User: The target is a DUF2489 domain-containing protein from Sphingomonas; the sequence may be one domain of it.
Target sequence: MSELHDLHAQLLQMLDELEELTKRPSPDEAALASVRYRLTRTSSARRRLVDALCVECKRVLSEEDAASLYALHDTNTAAMTASSEHIVTWSLREIVKNWPGYCQASQALRGSMRAQIEAEKAVLYRHL
Starting minibinder: QDEEEVLEDAKMLAAVALEEFRELEERSASGGSSSASRPELASIEEDLRKIRAFLSDDEFQKIFRAVFN

Predicted structure:
Amino acid sequence: MSELHDLHAQLLQMLDELEELTKRPSPDEAALASVRYRLTRTSSARRRLVDALCVECKRVLSEEDAASLYALHDTNTAAMTASSEHIVTWSLREIVKNWPGYCQASQALRGSMRAQIEAEKAVLYRHL
Amino acid sequence: QDEEEVLEDAKMLAAVALEEFRELEERSASGGSSSASRPELASIEEDLRKIRAFLSDDEFQKIFRAVFN
Repeated sequence: MSELHDLHAQLLQMLDELEELTKRPSPDEAALASVRYRLTRTSSARRRLVDALCVECKRVLSEEDAASLYALHDTNTAAMTASSEHIVTWSLREIVKNWPGYCQASQALRGSMRAQIEAEKAVLYRHL
Repeated sequence: QDEEEVLEDAKMLAAVALEEFRELEERSASGGSSSASRPELASIEEDLRKIRAFLSDDEFQKIFRAVFN
């Protein structure tokens, strides 16, 4: 099982943990801090690995497959921007102040992260 | 561009790492679980040391104040 498979599995598990926390009527600050840190750290590792794999694969693939890798790199960059904006907006203090707003924003970001993972599977898994 | 992405990544990691560090410290001070707190704190301290080498003092202090203020 490749490193990317492992990171994806870890991310999906952490996304499930975060989703469960957002279903509660009020924020569990300690649990939120823990999963948000682990998710951010693991997502950073995923971004670096995907970028490295895209560079490596472009050297040996057809022009058609290379186009998919360029598109994936672009979506990876956009996903980084979205994550950065989310973290800046939603400190734990802000989460406590507006729990329903955070839950809605978190659901949107988790959806985009799941979509990014699916895109990475579709493009990269056949080359691992 | 790669430098900007690395800097933004460091800012995100600093923010969430400092929040987790604060929560773990609060549990430790209140007589929280000893088995989970010490190893996790050491891991976060190492991450923060690496991040601080990357961020300016001003940028790190902004994030620190946002978390601990």
All structures and all changes in binding discussed here are computed predictions, not laboratory measurements. The first trial makes two changes to the starting design, E to P at position 20 and I to M at position 44. What happens?

Advisor: The pair is predicted to bind much more weakly than the parent sequence, which stays as it is. E20, in the binder's first helix, packs on the target's A33, S34 and Y37, and its side chain hydrogen-bonds to the backbone of S34. P20 keeps only A33. On the second helix, M44 still packs on the target's Y37 and adds a backbone hydrogen bond to it. Proline fits poorly inside a helix and cannot replace the lost hydrogen bond, which may explain the drop, though the two changes are not separated.

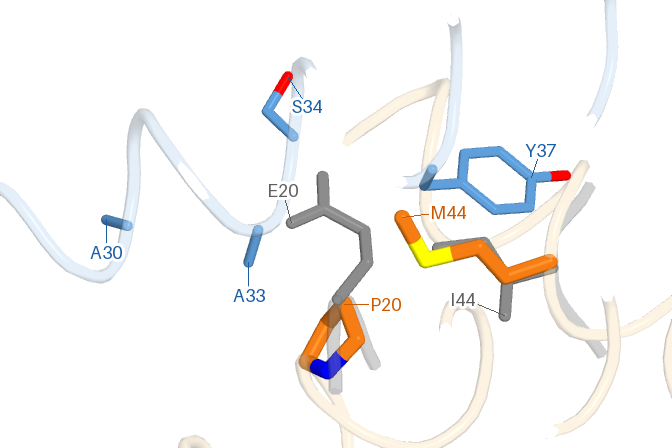
Close-up of E to P at position 20 and I to M at position 44, with the old side chains gray, the new ones orange and the target's A30, A33, S34 and Y37 blue. In every panel, a dashed line is a polar contact in that particular model; only those that persist from model to model count as bonds in the text.

User: Next come V to K at position 16, in the first helix, and N to Y at position 69, at the chain's end. How does that pair do?

Advisor: Much weaker binding is predicted, and the parent sequence is kept. V16 packs on the target's R36, Y37, T40 and I87, while N69 makes a backbone hydrogen bond to the target's R93. With both changes, the model settles on no reliable placement, so there are no new contacts to read. A likely problem is that K16 puts a positive charge where a nonpolar side chain had been, close to the target's own R36. What Y69 contributes remains unknown.

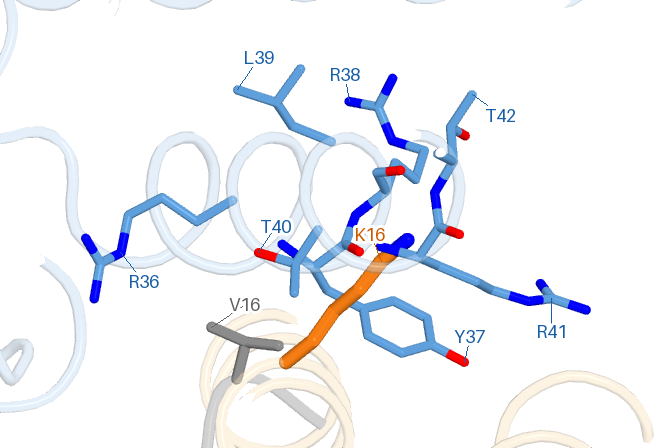
Close-up of V to K at position 16, laid onto the earlier design's pose, with the target's R36, Y37, R38, L39, T40, R41 and T42.

User: What if position 20 goes from E to N, with nothing else changed?

Advisor: This single change is predicted to bind more tightly, so N20 is carried forward. The N20 side chain keeps the hydrogen bond to the backbone of the target's S34 and still packs on A33 and Y37, giving up only the packing on S34. Elsewhere, the binder's E40 gains a hydrogen bond to S34. The target residues touched here offer no positive charge to pair with E20, so a neutral side chain that can still hydrogen-bond is probably the better match.

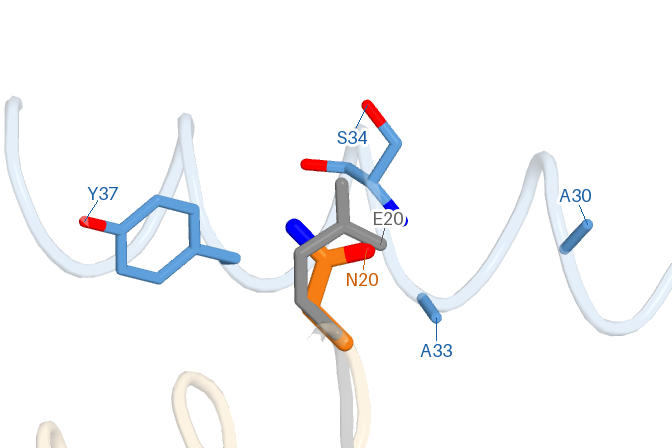
Close-up of E to N at position 20, with the target's A30, A33, S34 and Y37.

User: With N20 in the parent sequence, the next trial makes two changes in the first helix: V to F at position 16 and E to Q at position 19. What is the result?

Advisor: Binding is predicted to be far weaker, and neither change is kept. F16 still packs on the target's Y37, T40 and I87, and also reaches R36. E19 had a salt bridge with the target's R36 and a side-chain hydrogen bond to the backbone of L92; Q19 has neither and only grazes S91. The whole binder also shifts, and E8 loses its hydrogen bond to the target's S84. Losing the negative charge opposite R36 is a plausible cause, but the larger F16 may share the blame.

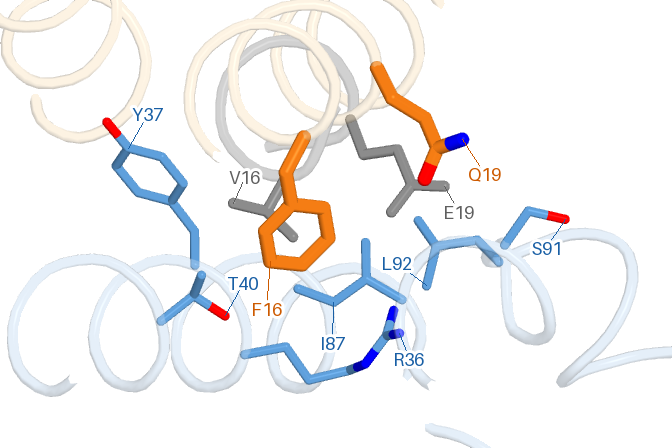
Close-up of V to F at position 16 and E to Q at position 19, with the target's R36, Y37, T40, I87, S91 and L92.

User: Then N to L at position 20, together with I to T at position 44. Does a greasier residue at 20 suit the site?

Advisor: Not in this pairing: the variant is predicted to bind more weakly, and N20 and I44 both stay. L20 packs on the target's A33, S34 and Y37 but cannot hydrogen-bond to the S34 backbone. T44 still packs on Y37, though its backbone hydrogen bond to that residue is gone. The missing polar group at position 20 may matter more than the added packing, but this trial cannot divide the loss between the two changes.

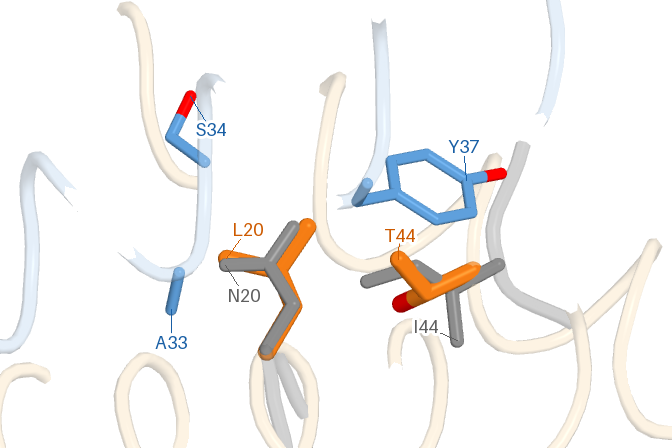
Close-up of N to L at position 20 and I to T at position 44, with the target's A33, S34 and Y37.

User: What about L to F at position 18, in the first helix?

Advisor: It is predicted to weaken binding, and L18 is retained. Neither L18 nor F18 has a steady contact with the target, so the interface does not explain the result. One possibility is that the bulkier aromatic ring disturbs the binder's own packing.

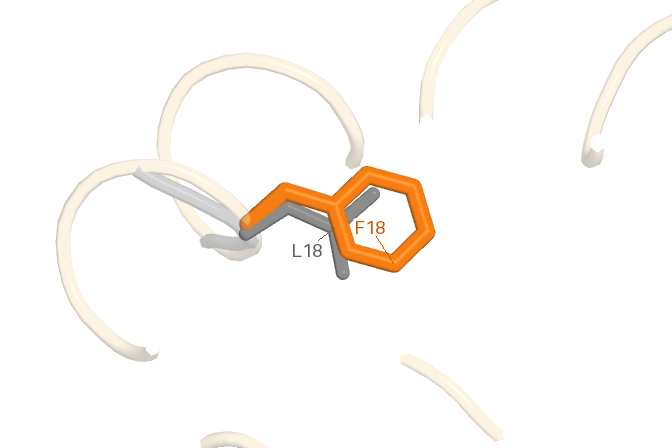
Close-up of L to F at position 18, where no target residue is close enough to be drawn.

User: E23, also in the first helix, sits near the target's E29. What does E to R at position 23 do?

Advisor: R23 is predicted to bind much more weakly, so E23 remains in the parent sequence. On charge alone this is surprising: E23 lies close to a like charge, whereas R23 forms a salt bridge with the target's E29. R23 still packs on E29, A33 and L92 but no longer on A30, and the binder's S43 loses a hydrogen bond to the target's R41. Arginine's bulk may be hard to fit here, but the contacts do not account for so large a drop.

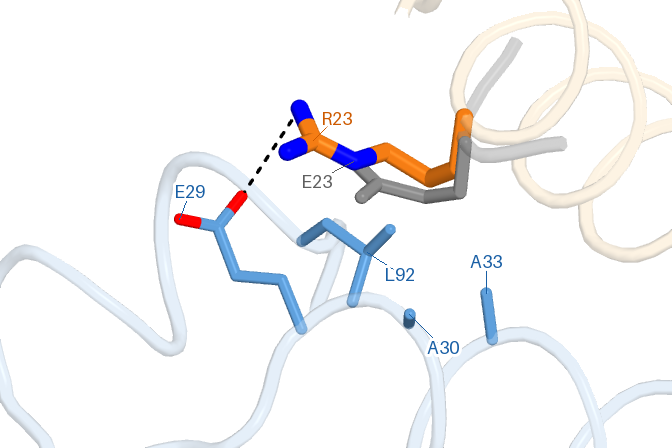
Close-up of E to R at position 23, with the target's E29, A30, A33 and L92.

User: On the second helix, how does D to Y at position 47 fare?

Advisor: It is predicted to bind far more weakly, and D47 is kept. D47 hydrogen-bonds to the target's Y37 and forms a salt bridge with R41. For Y47 the model finds no dependable placement, so its contacts cannot be described. Tyrosine has no negative charge to offer R41, which is a probable part of the loss.

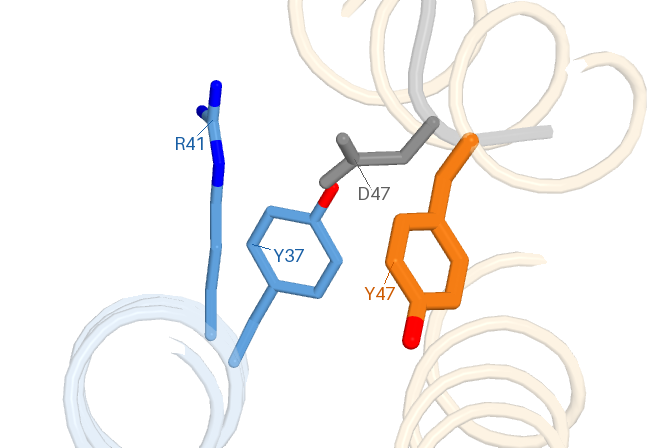
Close-up of D to Y at position 47, with the target's Y37 and R41.

User: Now two changes to the N20 parent: E to K at position 23 and E to M at position 40. What do they do together?

Advisor: Together they are predicted to bind more tightly, and both join N20 in the parent sequence. K23 keeps all of E23's packing, on the target's E29, A30, A33 and L92, and turns a like-charge contact with E29 into a salt bridge. On the second helix, M40 gives up E40's hydrogen bond to S34 but packs on both Y37 and R38. Opposite charge at position 23 and nonpolar contact at position 40 could each help; the trial does not show which counts for more.

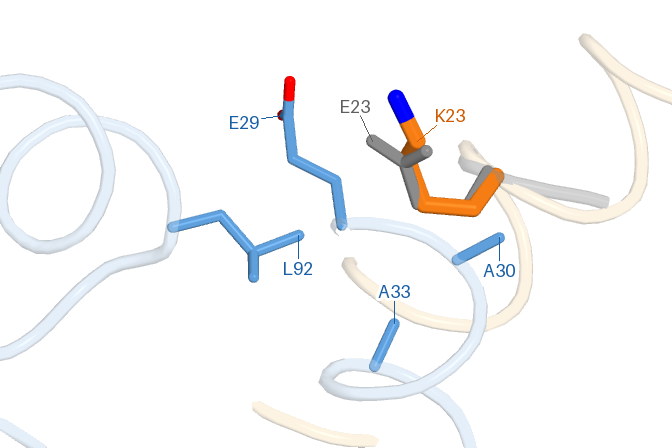
Close-up of E to K at position 23, with the target's E29, A30, A33 and L92.

User: Suppose position 23 returns from K to E while position 44 goes from I to T. Where does that leave binding?

Advisor: Weaker than the parent sequence, by prediction, so K23 and I44 stay. E23 packs on the same four target residues as K23 but again faces E29 with a like charge. T44 keeps its packing on Y37 and loses the backbone hydrogen bond. The binder's V67 also loses a backbone hydrogen bond to the target's R93. Renewed repulsion at E29 is a reasonable suspect, but T44 is changed too, so the cost cannot be assigned.

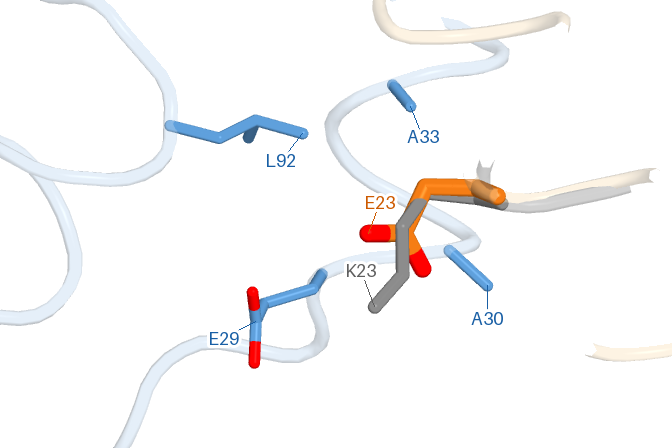
Close-up of K to E at position 23, with the target's E29, A30, A33 and L92.

User: Two more in the first helix: D to Q at position 9 and A to G at position 17. What is predicted?

Advisor: A large loss of binding, leaving the parent sequence unchanged. D9 hydrogen-bonds to the target's S44 and forms salt bridges with R47 and R48; Q9 only packs on S44 and M80. G17 has little more than a glancing contact with Y37, where A17 had packed. A neutral side chain cannot form salt bridges with the two arginines, a likely handicap, while glycine may add to it by loosening the helix.

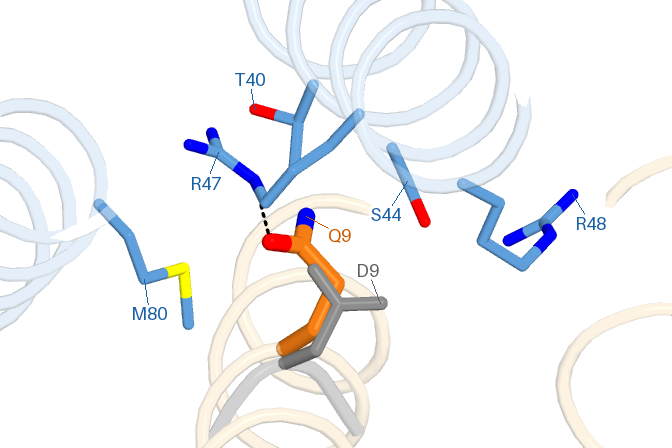
Close-up of D to Q at position 9, with the target's T40, S44, R47, R48 and M80.

User: What does I to T at position 44 do when it is the only change?

Advisor: On its own it is predicted to bind more weakly, and I44 is kept. T44 still packs on the target's Y37 but loses its backbone hydrogen bond to that residue. The backbone hydrogen bonds from the binder's A66 and V67 to the target's R93 disappear as well. Threonine is smaller and more polar than isoleucine, so it probably makes a poorer nonpolar partner for Y37.

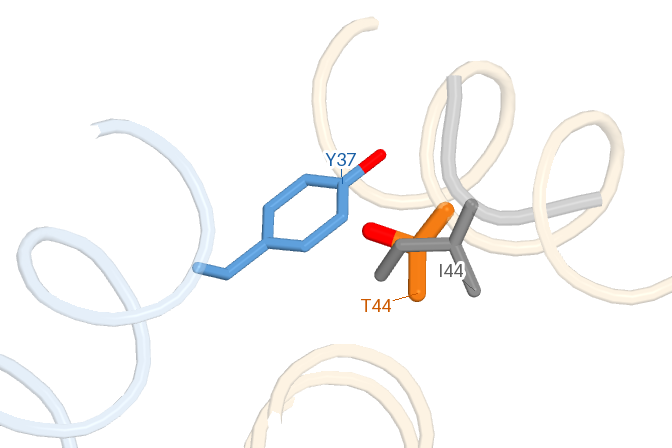
Close-up of I to T at position 44, with the target's Y37.

User: And E to A at position 5 with S to Q at position 43?

Advisor: Predicted binding is about the same, so the parent sequence is not replaced. E5 has only a marginal contact with the target's T77 and M80, and A5 little more than a brush with M80. On the second helix, Q43 loses S43's hydrogen bonds to Y37 but keeps one to R41 and packs on both residues. The contacts exchanged at position 43 may roughly balance.

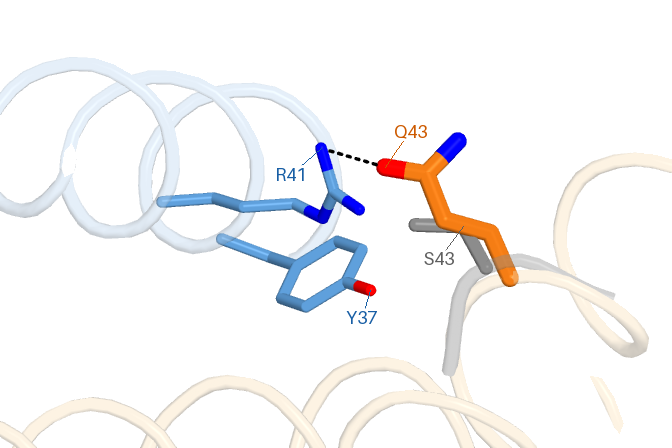
Close-up of S to Q at position 43, with the target's Y37 and R41.

User: The next pair is Q to M at position 1, in the loop before the first helix, and D to Q at position 9. How does it compare?

Advisor: It is predicted to bind much more weakly than the parent sequence, so neither change is adopted. M1 packs on the target's R47 and R48, where Q1 had no steady contact. Q9 packs on M80 but has lost the hydrogen bond to S44 and both salt bridges. New packing from M1 probably cannot stand in for D9's negative charge beside two arginines. Several backbone hydrogen bonds to R93 go too.

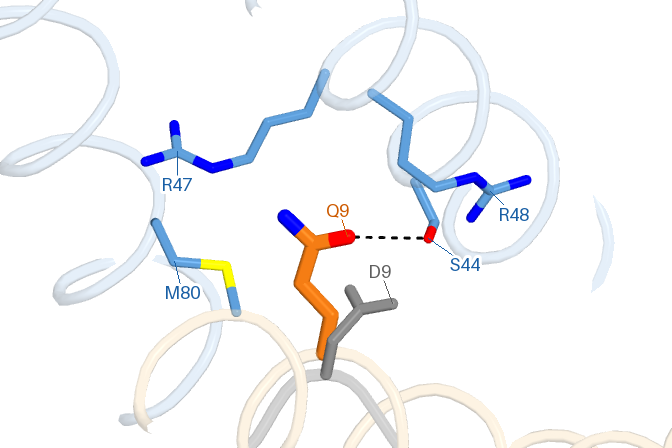
Close-up of D to Q at position 9, with the target's S44, R47, R48 and M80.

User: What about Q to M at position 1 alone?

Advisor: No real change in binding is predicted, and Q1 stays. M1 packs on the target's R48 and M80, and E5 now packs on M80 as well. These extra contacts bring no predicted gain, perhaps because a residue in a terminal loop is too mobile to add much.

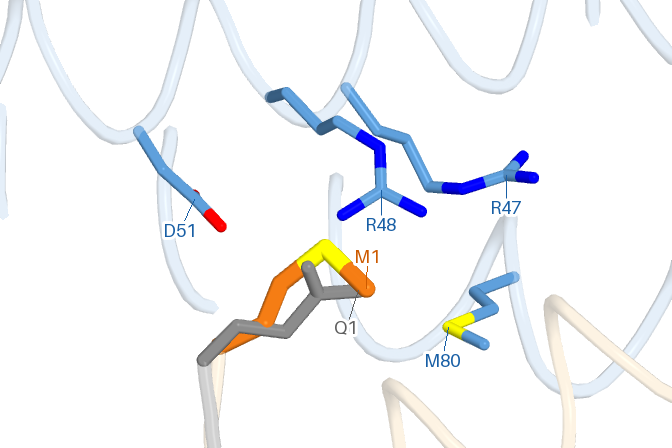
Close-up of Q to M at position 1, with the target's R47, R48, D51 and M80.

User: And D to Q at position 9 alone?

Advisor: Weaker binding is predicted, and D9 is retained. Here Q9 keeps a hydrogen bond to the target's S44 and packs on S44 and M80, so the clear loss is the pair of salt bridges with R47 and R48. That points to the negative charge as the valuable feature of D9.

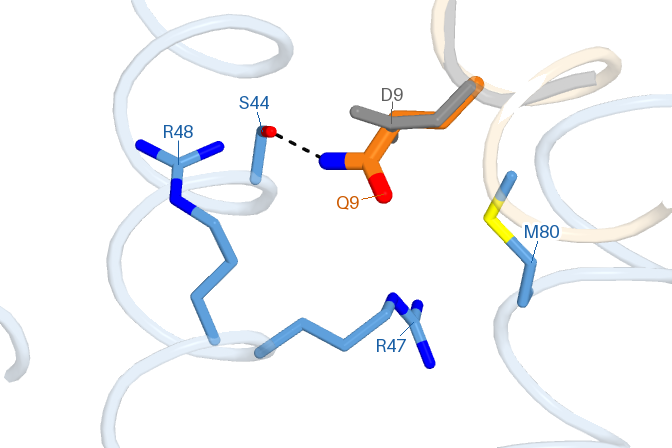
Close-up of D to Q at position 9, with the target's S44, R47, R48 and M80.

User: Position 40 could go back from M to E, along with I to T at position 44. What then?

Advisor: The double change is predicted to bind more weakly, so M40 and I44 remain. E40 hydrogen-bonds to the target's S34 and forms a salt bridge with R38, but loses M40's packing on Y37 and R38. T44 keeps both its packing on Y37 and its backbone hydrogen bond there. Since T44 is predicted to cost binding by itself, this result does not show whether M40 is better than E40.

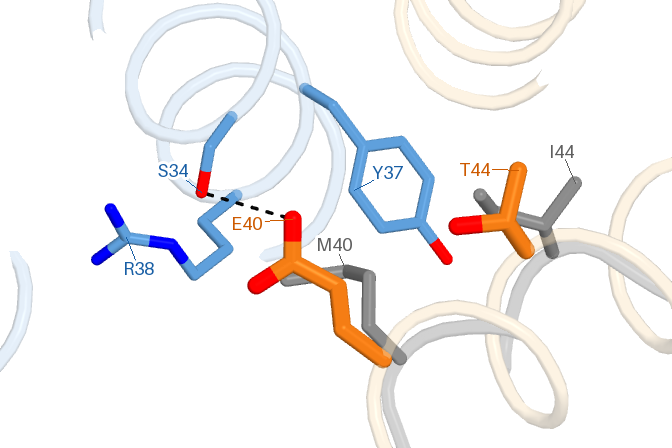
Close-up of M to E at position 40 and I to T at position 44, with the target's S34, Y37 and R38.

User: How do E to R at position 5 and A to S at position 15 behave together?

Advisor: They are predicted to bind about as tightly as the parent sequence, which is left alone. R5 gains a salt bridge with the target's D51, while S15, like A15, makes only slight contact with I87. The new salt bridge may lie too near the edge of the interface to add much.

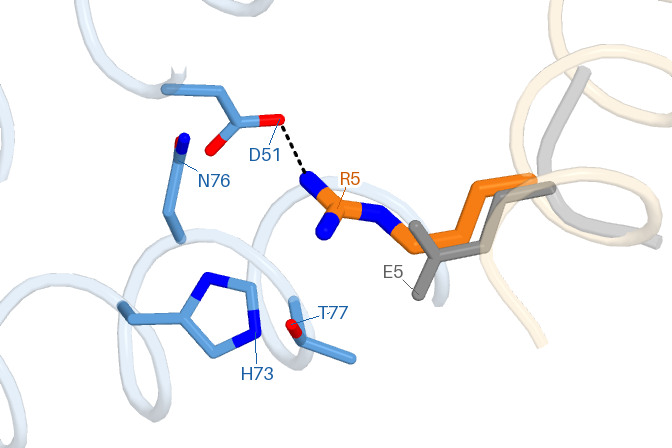
Close-up of E to R at position 5, with the target's D51, H73, N76 and T77.

User: What about L to M at position 13 and V to T at position 67, in the third helix?

Advisor: They are predicted to weaken binding, and both original residues stay. M13 packs on the target's Y37 and R41, as L13 does, and adds T40. T67 loses V67's backbone hydrogen bond to R93. That loss is the more visible one, but the two changes are not tested apart.

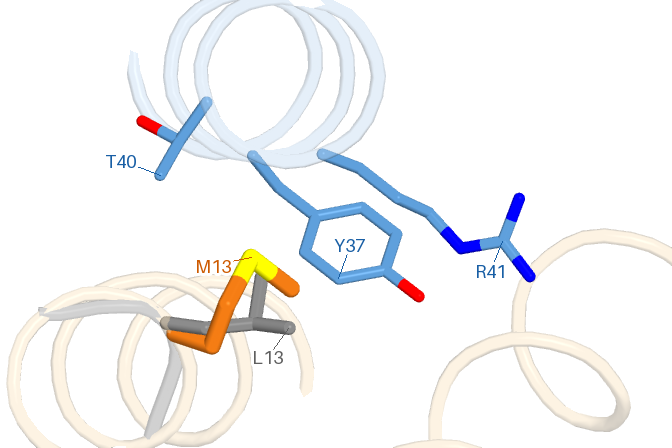
Close-up of L to M at position 13, with the target's Y37, T40 and R41.

User: Which sequence comes out ahead, and what does it carry?

Advisor: The best design has three changes from the start: E to N at position 20, E to K at position 23 and E to M at position 40. It is predicted to bind much more tightly than the starting design.
Best design: QDEEEVLEDAKMLAAVALENFRKLEERSASGGSSSASRPMLASIEEDLRKIRAFLSDDEFQKIFRAVFN

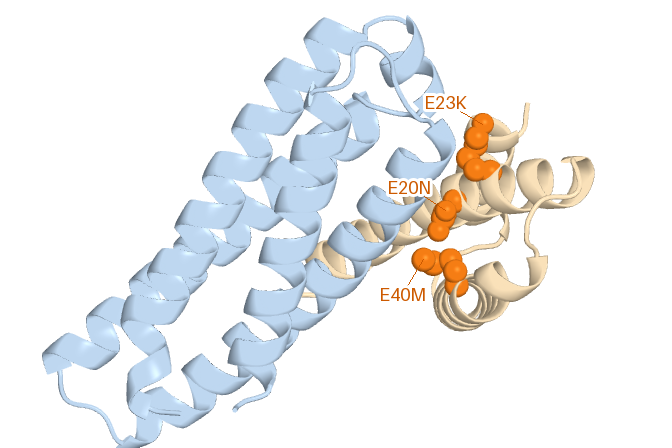
The whole complex of the best design, target pale blue and binder pale orange, with the side chains at positions 20, 23 and 40 as orange spheres.

User: So what does this target want from a binder?

Advisor: The predictions favor a first helix that matches the target's charges. Position 9 should be negative, facing R47 and R48: D to Q weakens predicted binding even alone. Position 19 also appears to need its negative charge for R36, though Q19 was tried only alongside F16. Position 20 favors a small, neutral side chain that can hydrogen-bond to the S34 backbone; N does better than E, while P and L fare worse in paired trials.

Position 23 favors K beside E29, but not simply any positive charge, since R is predicted to be much worse. K's own share of the gain is unsettled because it arrived with M40. Position 16 seems to want a modest nonpolar residue such as V, although K and F were each tested with a partner.

On the second helix, D47 should stay negative for R41 and Y37, and I44 should stay nonpolar against Y37. M40 belongs to the best design, but its separate value is unproven. Backbone hydrogen bonds from the binder's end to R93 accompany the best design, and several weaker variants lose some of them.

Avoid removing the charges that face arginines, and avoid a bulkier ring at position 18 even though it does not touch the target. Positions 1 and 5 look tolerant, and new contacts there bring no predicted gain. An added contact is not, by itself, a better binder.